Changing a minibinder against a Sphingomonas acylphosphatase

The target is acylphosphatase from an unclassified Sphingomonas.

Target sequence: MRRIFITGKVHNVGYRAWAIRRANELRLAGWVRNLKDGRVEILAAGEEDAVSALIEDCRTGSEFSRVDTVIAEAATDRMPKGFTKRFTV

Starting binder sequence: QNFNGLIEVEEKKVDLGGAKLVPLSADDVDLVTVERGELVRNEDGSYTLPVIVTILGVRKERVIRAKAEPLIEDAIMNAEDRAYERYQELRRQQ

Backbone model:
Amino acid sequence: MRRIFITGKVHNVGYRAWAIRRANELRLAGWVRNLKDGRVEILAAGEEDAVSALIEDCRTGSEFSRVDTVIAEAATDRMPKGFTKRFTV
Amino acid sequence: QNFNGLIEVEEKKVDLGGAKLVPLSADDVDLVTVERGELVRNEDGSYTLPVIVTILGVRKERVIRAKAEPLIEDAIMNAEDRAYERYQELRRQQ
């Protein structure tokens, strides 16, 4: 299970919709949300290769995004069901 | 609302053509809902979606226009976020 923080031009560019679609393609569970500081936060759980693929794909993101950094760390959150959007915090 | 020129949201009377999302149940008395109408792909390749945002029974009509379909989904997520922020704000005033 990994927690991922993305910086750059990642709000209002379809990044969350992209992340949901990509995570579903990879059969990952978790969630995505905007942070009020301008970042996007993702929790991703599933097969390690699939989680690693999502992290790598975060460097590209959605068509209109411009990604500066992707930082991933281990997470011990409660196992999520499905892959959903969470409210901006 | 759309500072990068990719998404526009306009306050404007909308007609959902009878298509509606199911509202939250009566058990969710502090309701925030977003009803989406029919997504239209315009001749220029952009997309238009009428929506109604309801906060505690007050309906606000909006038209979302965006350059690409994933941007429409992002705009709906923004509308949900803003509606919940507004709802939380109103609850604090009580």
């Amino acid at each position: 299970m990994r927690r991922i923080f993305i910086t750059g031009k990642v709000h209002n560019v379809g990044y969350r919709a992209w992340a949901i679609r990509r995570a579903n393609e990879l059969r990952l569970a978790g969630w995505v949300r905007n942070l009020k500081d301008g970042r996007v936060e993702i929790l991703a759980a599933g097969e390690e290769d699939a989680v690693s693929a999502l992290i790598e794909d975060c460097r590209t993101g959605s068509e209109f995004s411009r990604v500066d950094t992707v930082i991933a760390e281990a997470a011990t959150d409660r196992m999520p069901k499905g892959f959903t959007k969470r409210f901006t915090v | 609302q759309n500072f990068n020129g990719l998404i526009e949201v306009e306050e404007k009377k909308v007609d959902l053509g009878g298509a509606k999302l199911v509202p939250l149940s009566a058990d969710d008395v502090d309701l925030v809902t977003v009803e989406r109408g029919e997504l239209v792909r315009n001749e220029d390749g952009s997309y238009t979606l009428p929506v109604i945002v309801t906060i505690l029974g007050v309906r606000k009509e909006r038209v979302i226009r965006a350059k690409a379909e994933p941007l429409i989904e992002d705009a709906i997520m923004n509308a949900e976020d803003r509606a919940y922020e507004r709802y939380q704000e109103l609850r604090r005033q009580q």

All structures and outcomes here come from computer predictions of the binding interface, and none is measured.

How does the binder mutant K67I plus L71K look for predicted binding?

Result: Very poor; it deteriorates sharply, and the starting design remains the current lead. Binder Lys67 and Leu71 originally rest against target Phe64, with Leu71 also touching Val13. The mutant has no reliable modelled placement. A charged lysine may suit this greasy patch badly, though the two changes cannot be separated.

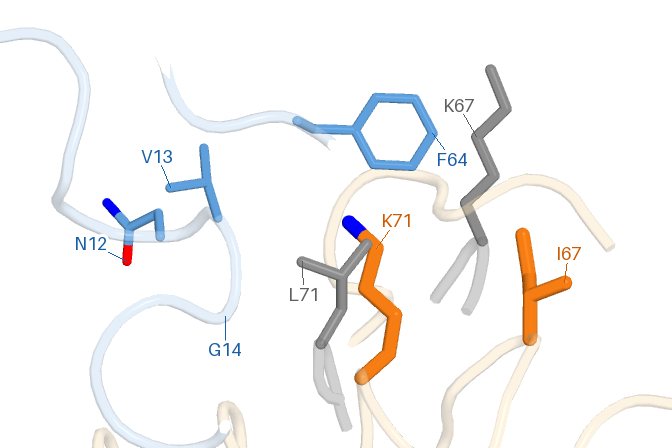
L71K and K67I near target Asn12, Val13, Gly14 and Phe64, with old side chains gray, new ones orange and target residues blue. Throughout, dashed lines are the polar contacts of just the one model drawn; the discussion ignores those that don't recur across predictions.

Please excuse the basic question, but what do E69P and M77F do to predicted affinity?

Result: They raise it, and this mutant becomes the current lead. In the binder's first helix, Met77 lies against target Arg16, Ala17 and Lys85. Phe77 keeps those contacts and also reaches Ile20, so its broad ring plausibly covers more nonpolar surface. Position 69 has no steady target contact either way, but proline could help by stabilizing the start of the helix.

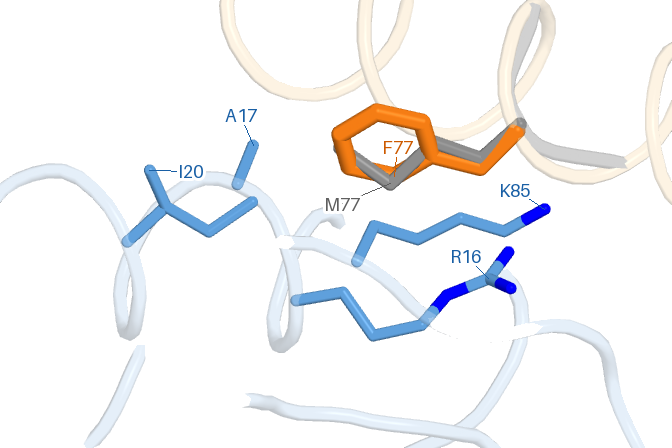
M77F beside target Arg16, Ala17, Ile20 and Lys85.

Quick question: do V29Y and D74W improve predicted binding?

Result: No, it is far worse. Binder Val29 has no steady contact, but Asp74 hydrogen-bonds to the backbone of target Asn12, Val13 and Gly14 and forms a salt bridge with Arg16. Tryptophan is bulky and lacks the carboxylate for that job, which may explain why no dependable complex emerges.

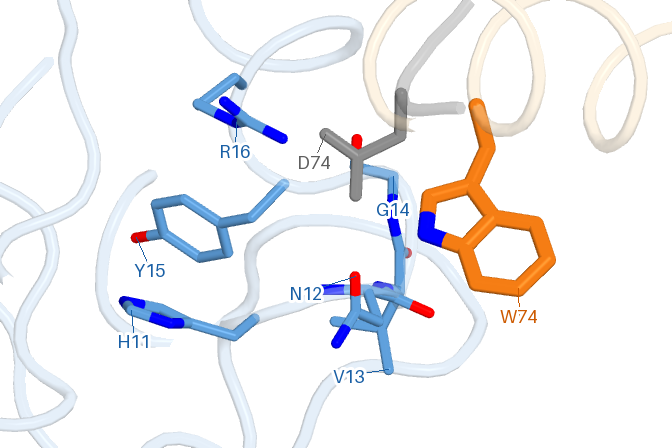
D74W beside the target stretch from His11 to Arg16.

Is the L6P plus V29E mutant predicted to be a poorer binder than the current lead?

Result: Yes, a poorer binder. The binder's loop residue Leu6 touches target Phe64, whereas Pro6 has no steady partner, and neither does Val29 or Glu29. Losing that nonpolar contact with nothing in return may be the cost.

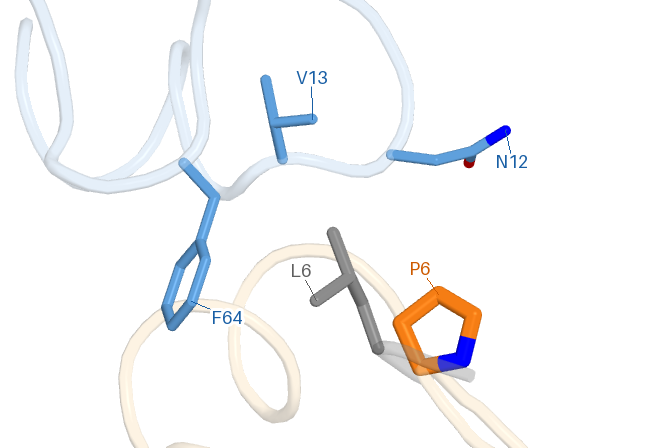
L6P near target Asn12, Val13 and Phe64.

How does L6P with R59T look for predicted binding?

Result: Very poor; it deteriorates greatly. Pro6 again gives up target Phe64. Binder position 59, in a strand, makes no steady contact as arginine or threonine, so the contacts do not explain the larger drop.

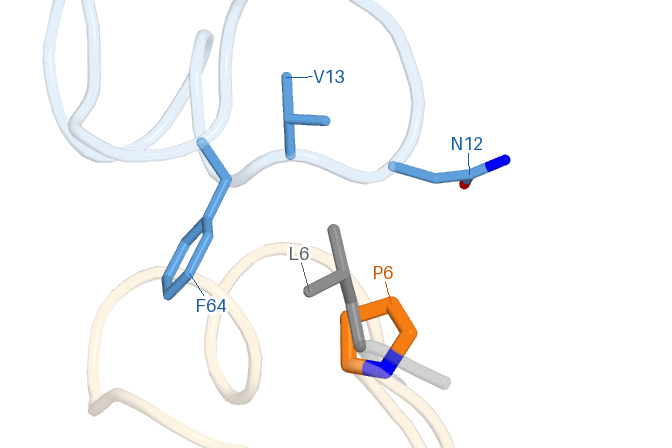
L6P with target Asn12, Val13 and Phe64.

What do D74P and F77K do to predicted affinity?

Result: They reduce it drastically, leaving no trustworthy bound arrangement. Binder Asp74's bonds to the target loop and Arg16 are beyond proline, which can also kink a helix. Lys77 replaces the ring against target Ala17 and Ile20 with a positive charge near Arg16 and Lys85. Either could be damaging.

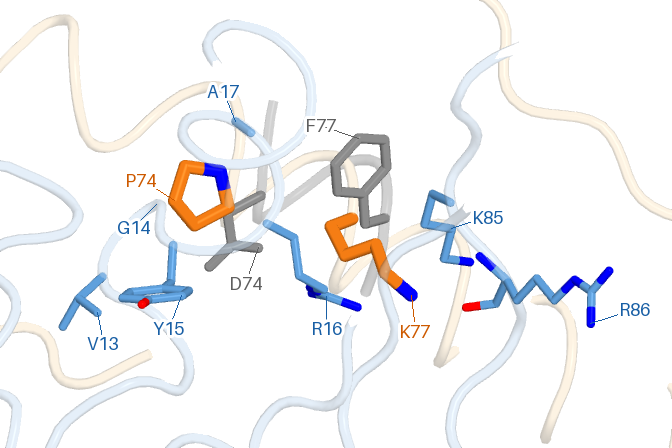
D74P and F77K, overlaid on the earlier design's pose, near target Val13 to Ala17, Lys85 and Arg86.

Do D27E, V29E and E80M make the binder bind better in the model?

Result: No, binding stays about the same, and the changes are not kept. Binder Glu27 gains a contact with target Thr84, and Val32 one with Phe87, while Glu29 has no steady partner. Met80 only grazes target Lys85 and Phe87, giving up Glu80's salt bridge to Lys85. Gains and losses may cancel.

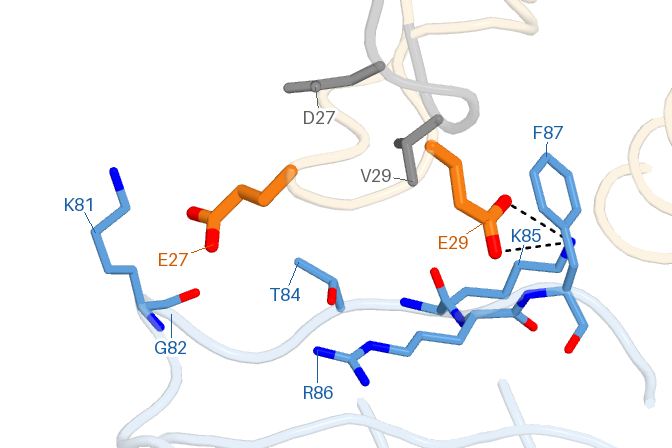
D27E and V29E, with the old binder overlaid on the new pose, near target Lys81, Gly82 and Thr84 to Phe87.

Is the D27E plus K60F mutant a poorer predicted binder than the current lead?

Result: No, it is a better one and becomes the current lead. Binder Asp27 has no steady contact, but the longer Glu27 forms a salt bridge with target Arg86. Its loop engages too: Ala26 makes a backbone hydrogen bond with target Phe87, and Val29 touches Arg86 and Phe87. This probably outweighs binder Asp74's lost bonds to Asn12 and Val13. Position 60 has no steady contact before or after, though Phe60 could act indirectly.

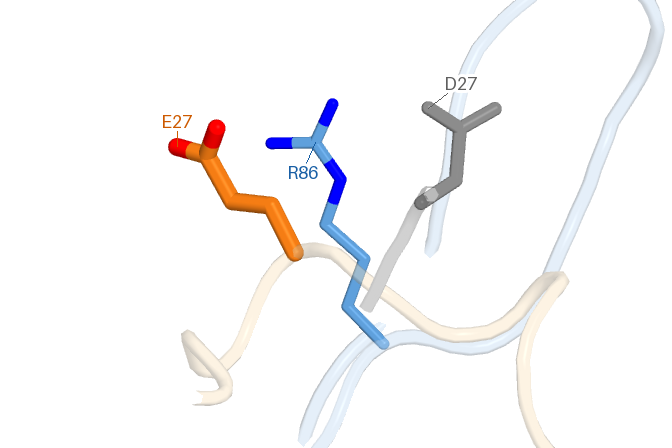
D27E and target Arg86, with the old binder overlaid on the new pose.

How does L71I with E80Q look for predicted binding?

Result: Poor; it deteriorates. Binder Ile71 keeps Leu71's contact with target Val13 but loses Phe64, as does binder Leu6. Gln80 offers target Lys85 a hydrogen bond in place of a salt bridge. Both thinner packing and the missing charge may contribute.

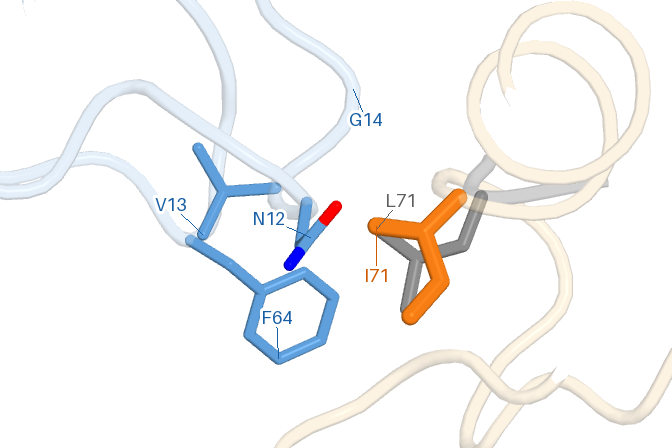
L71I near target Asn12, Val13, Gly14 and Phe64.

What do F77L and N78M do to predicted affinity?

Result: They reduce it greatly. Binder Leu77 still touches target Arg16, Ala17 and Lys85 but falls short of Ile20. Met78 merely leans on target Asn12, where Asn78 hydrogen-bonds to both Asn12 and Arg16. The helix seems to lose nonpolar reach and polar anchoring together.

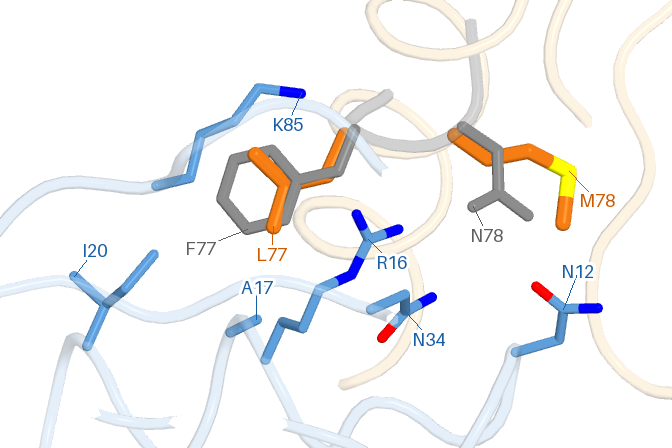
F77L and N78M near target Asn12, Arg16, Ala17, Ile20, Asn34 and Lys85.

Do A26V and L71F improve predicted binding?

Result: No, it is worse. Binder Val26 touches target Phe87 and Val89 but lacks Ala26's backbone bond to Phe87. Phe71 keeps target Val13 and Phe64, yet binder Leu6 and Ala68 lose Phe64, and Val29 loses Phe87. The larger side chains may push their neighbours away.

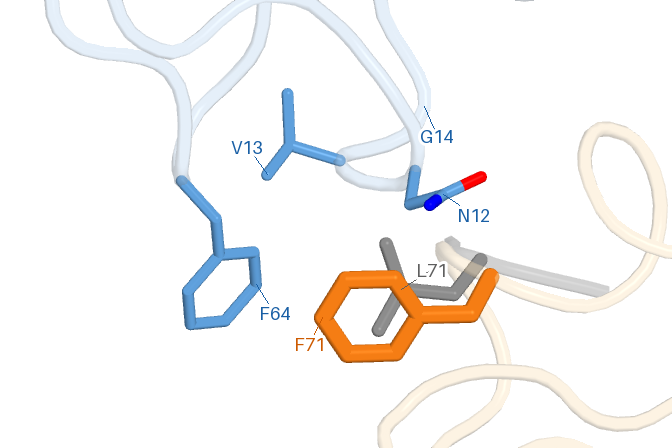
L71F near target Asn12, Val13, Gly14 and Phe64.

Is the F77D plus N78T mutant predicted to bind more poorly than the current lead?

Result: Yes, far more poorly. Of binder Phe77's partners, Asp77 retains only target Lys85, losing Arg16, Ala17 and Ile20. Thr78 keeps Asn78's hydrogen bond to target Arg16 but not to Asn12. Despite the positive charges nearby, position 77 appears to need nonpolar bulk more than an acid.

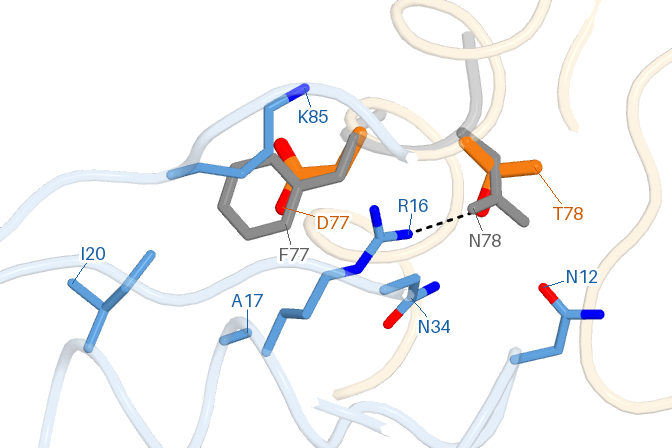
F77D and N78T near target Asn12, Arg16, Ala17, Ile20, Asn34 and Lys85.

How do L6P, V29E and V32W look for predicted binding?

Result: Promising; it improves, and this mutant becomes the current lead. Binder Pro6 touches target Asn12 instead of Phe64. Glu29 trades Val29's packing on target Arg86 and Phe87 for the salt bridge to Arg86, which Glu27 gives up. In a binder strand, Trp32 meets target Phe87 as Val32 does, but offers a broad aromatic face. Binder Asp74 regains its bond to Val13, while Ala26 loses its bond to Phe87.

L6P and V29E fare worse on an earlier lead, so the difference may lie in Trp32, the intervening D27E and K60F changes, or both.

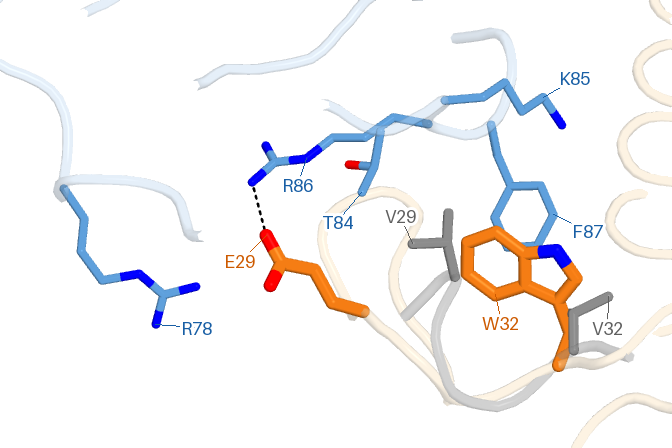
V29E and V32W near target Arg78 and Thr84 to Phe87.

What do D74Q and F77W do to predicted affinity?

Result: They reduce it severely, and the model finds no convincing placement. Glutamine lacks the charge that binder Asp74 pairs with target Arg16, and may be too long to bond to the Val13 and Gly14 backbone. Tryptophan could also overfill binder Phe77's place beside target Ala17 and Ile20.

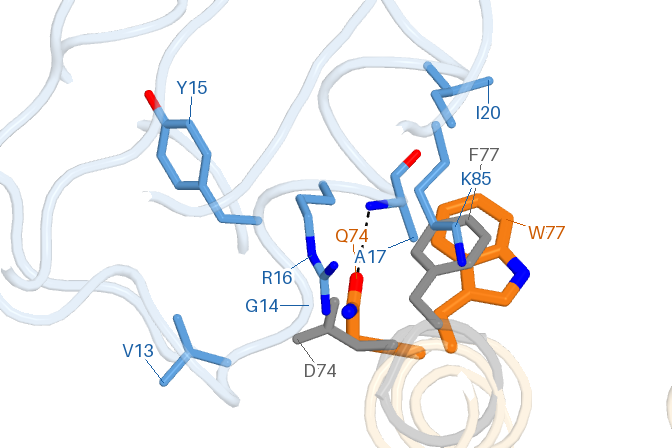
D74Q and F77W near target Val13 to Ala17, Ile20 and Lys85.

Do E29R, D74S and F77V improve predicted binding?

Result: No, it is far worse, with no reliable bound structure. Binder Glu29 and Asp74 pair with target Arg86 and Arg16; arginine would repel the first, and serine has no charge for the second. Valine is probably too short to replace binder Phe77 against target Ile20. The blame cannot be divided.

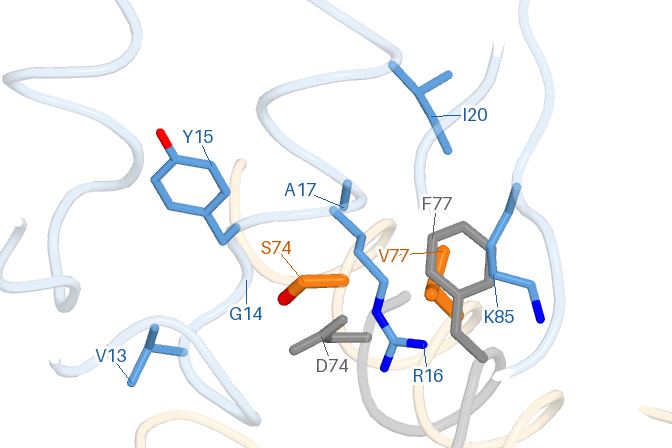
F77V and D74S near target Val13 to Ala17, Ile20 and Lys85.

Is the A26E plus F77D mutant a poorer predicted binder than the current lead?

Result: Yes, a much poorer one. Binder Glu26, like Ala26, only brushes target Arg86, Phe87 and Val89. Asp77 again keeps just target Lys85, while binder Glu29 loses its salt bridge and Asp74 its bond to Val13. Both F77D mutants fall steeply, suggesting that the missing ring matters most.

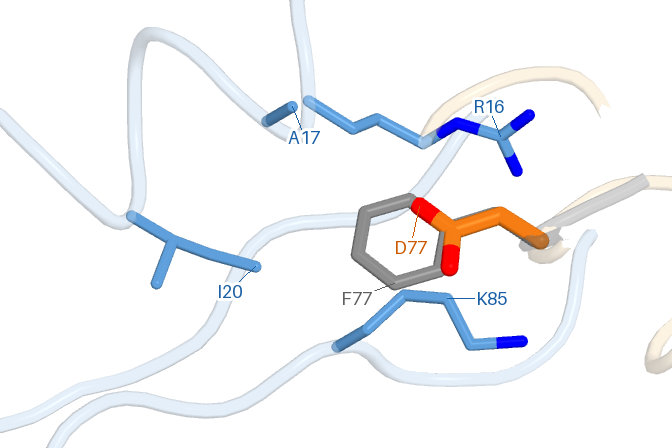
F77D beside target Arg16, Ala17, Ile20 and Lys85.

The best design overall carries L6P, D27E, V29E, V32W, K60F, E69P and M77F. It is predicted to bind far better than the start, with a confidently modelled interface.

Final binder sequence: QNFNGPIEVEEKKVDLGGAKLVPLSAEDEDLWTVERGELVRNEDGSYTLPVIVTILGVRFERVIRAKAPPLIEDAIFNAEDRAYERYQELRRQQ

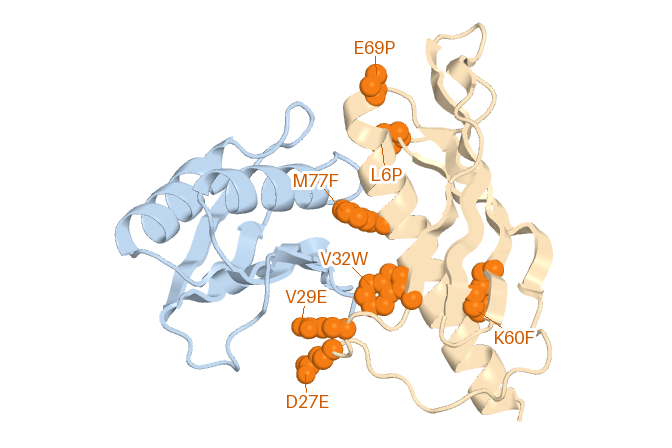
The whole final complex, with the target pale blue, the binder pale orange and side chains that differ from the start as orange spheres.

What does this target want from a binder?

The predictions favor a helix that combines short polar side chains with well-fitted nonpolar ones. Binder Asp74 grips the target's Val13 and Gly14 backbone and Arg16, while Asn78 bonds to Asn12 and Arg16. Binder Phe77 reaches across target Ala17 to Ile20, and Leu71 covers Val13 and Phe64. Acids suit the target's positive residues: binder Glu80 meets Lys85, the untested Asp81 meets Arg16 and Lys85, and a loop glutamate at 27 or 29 meets Arg86. Binder Trp32 and Tyr84 supply aromatic packing against target Phe87.

The predictions argue against replacing binder Asp74, Asn78 or Leu71, and against small, charged or oversized residues at 77. Every mutant carries several changes, so these preferences are inferred from combinations.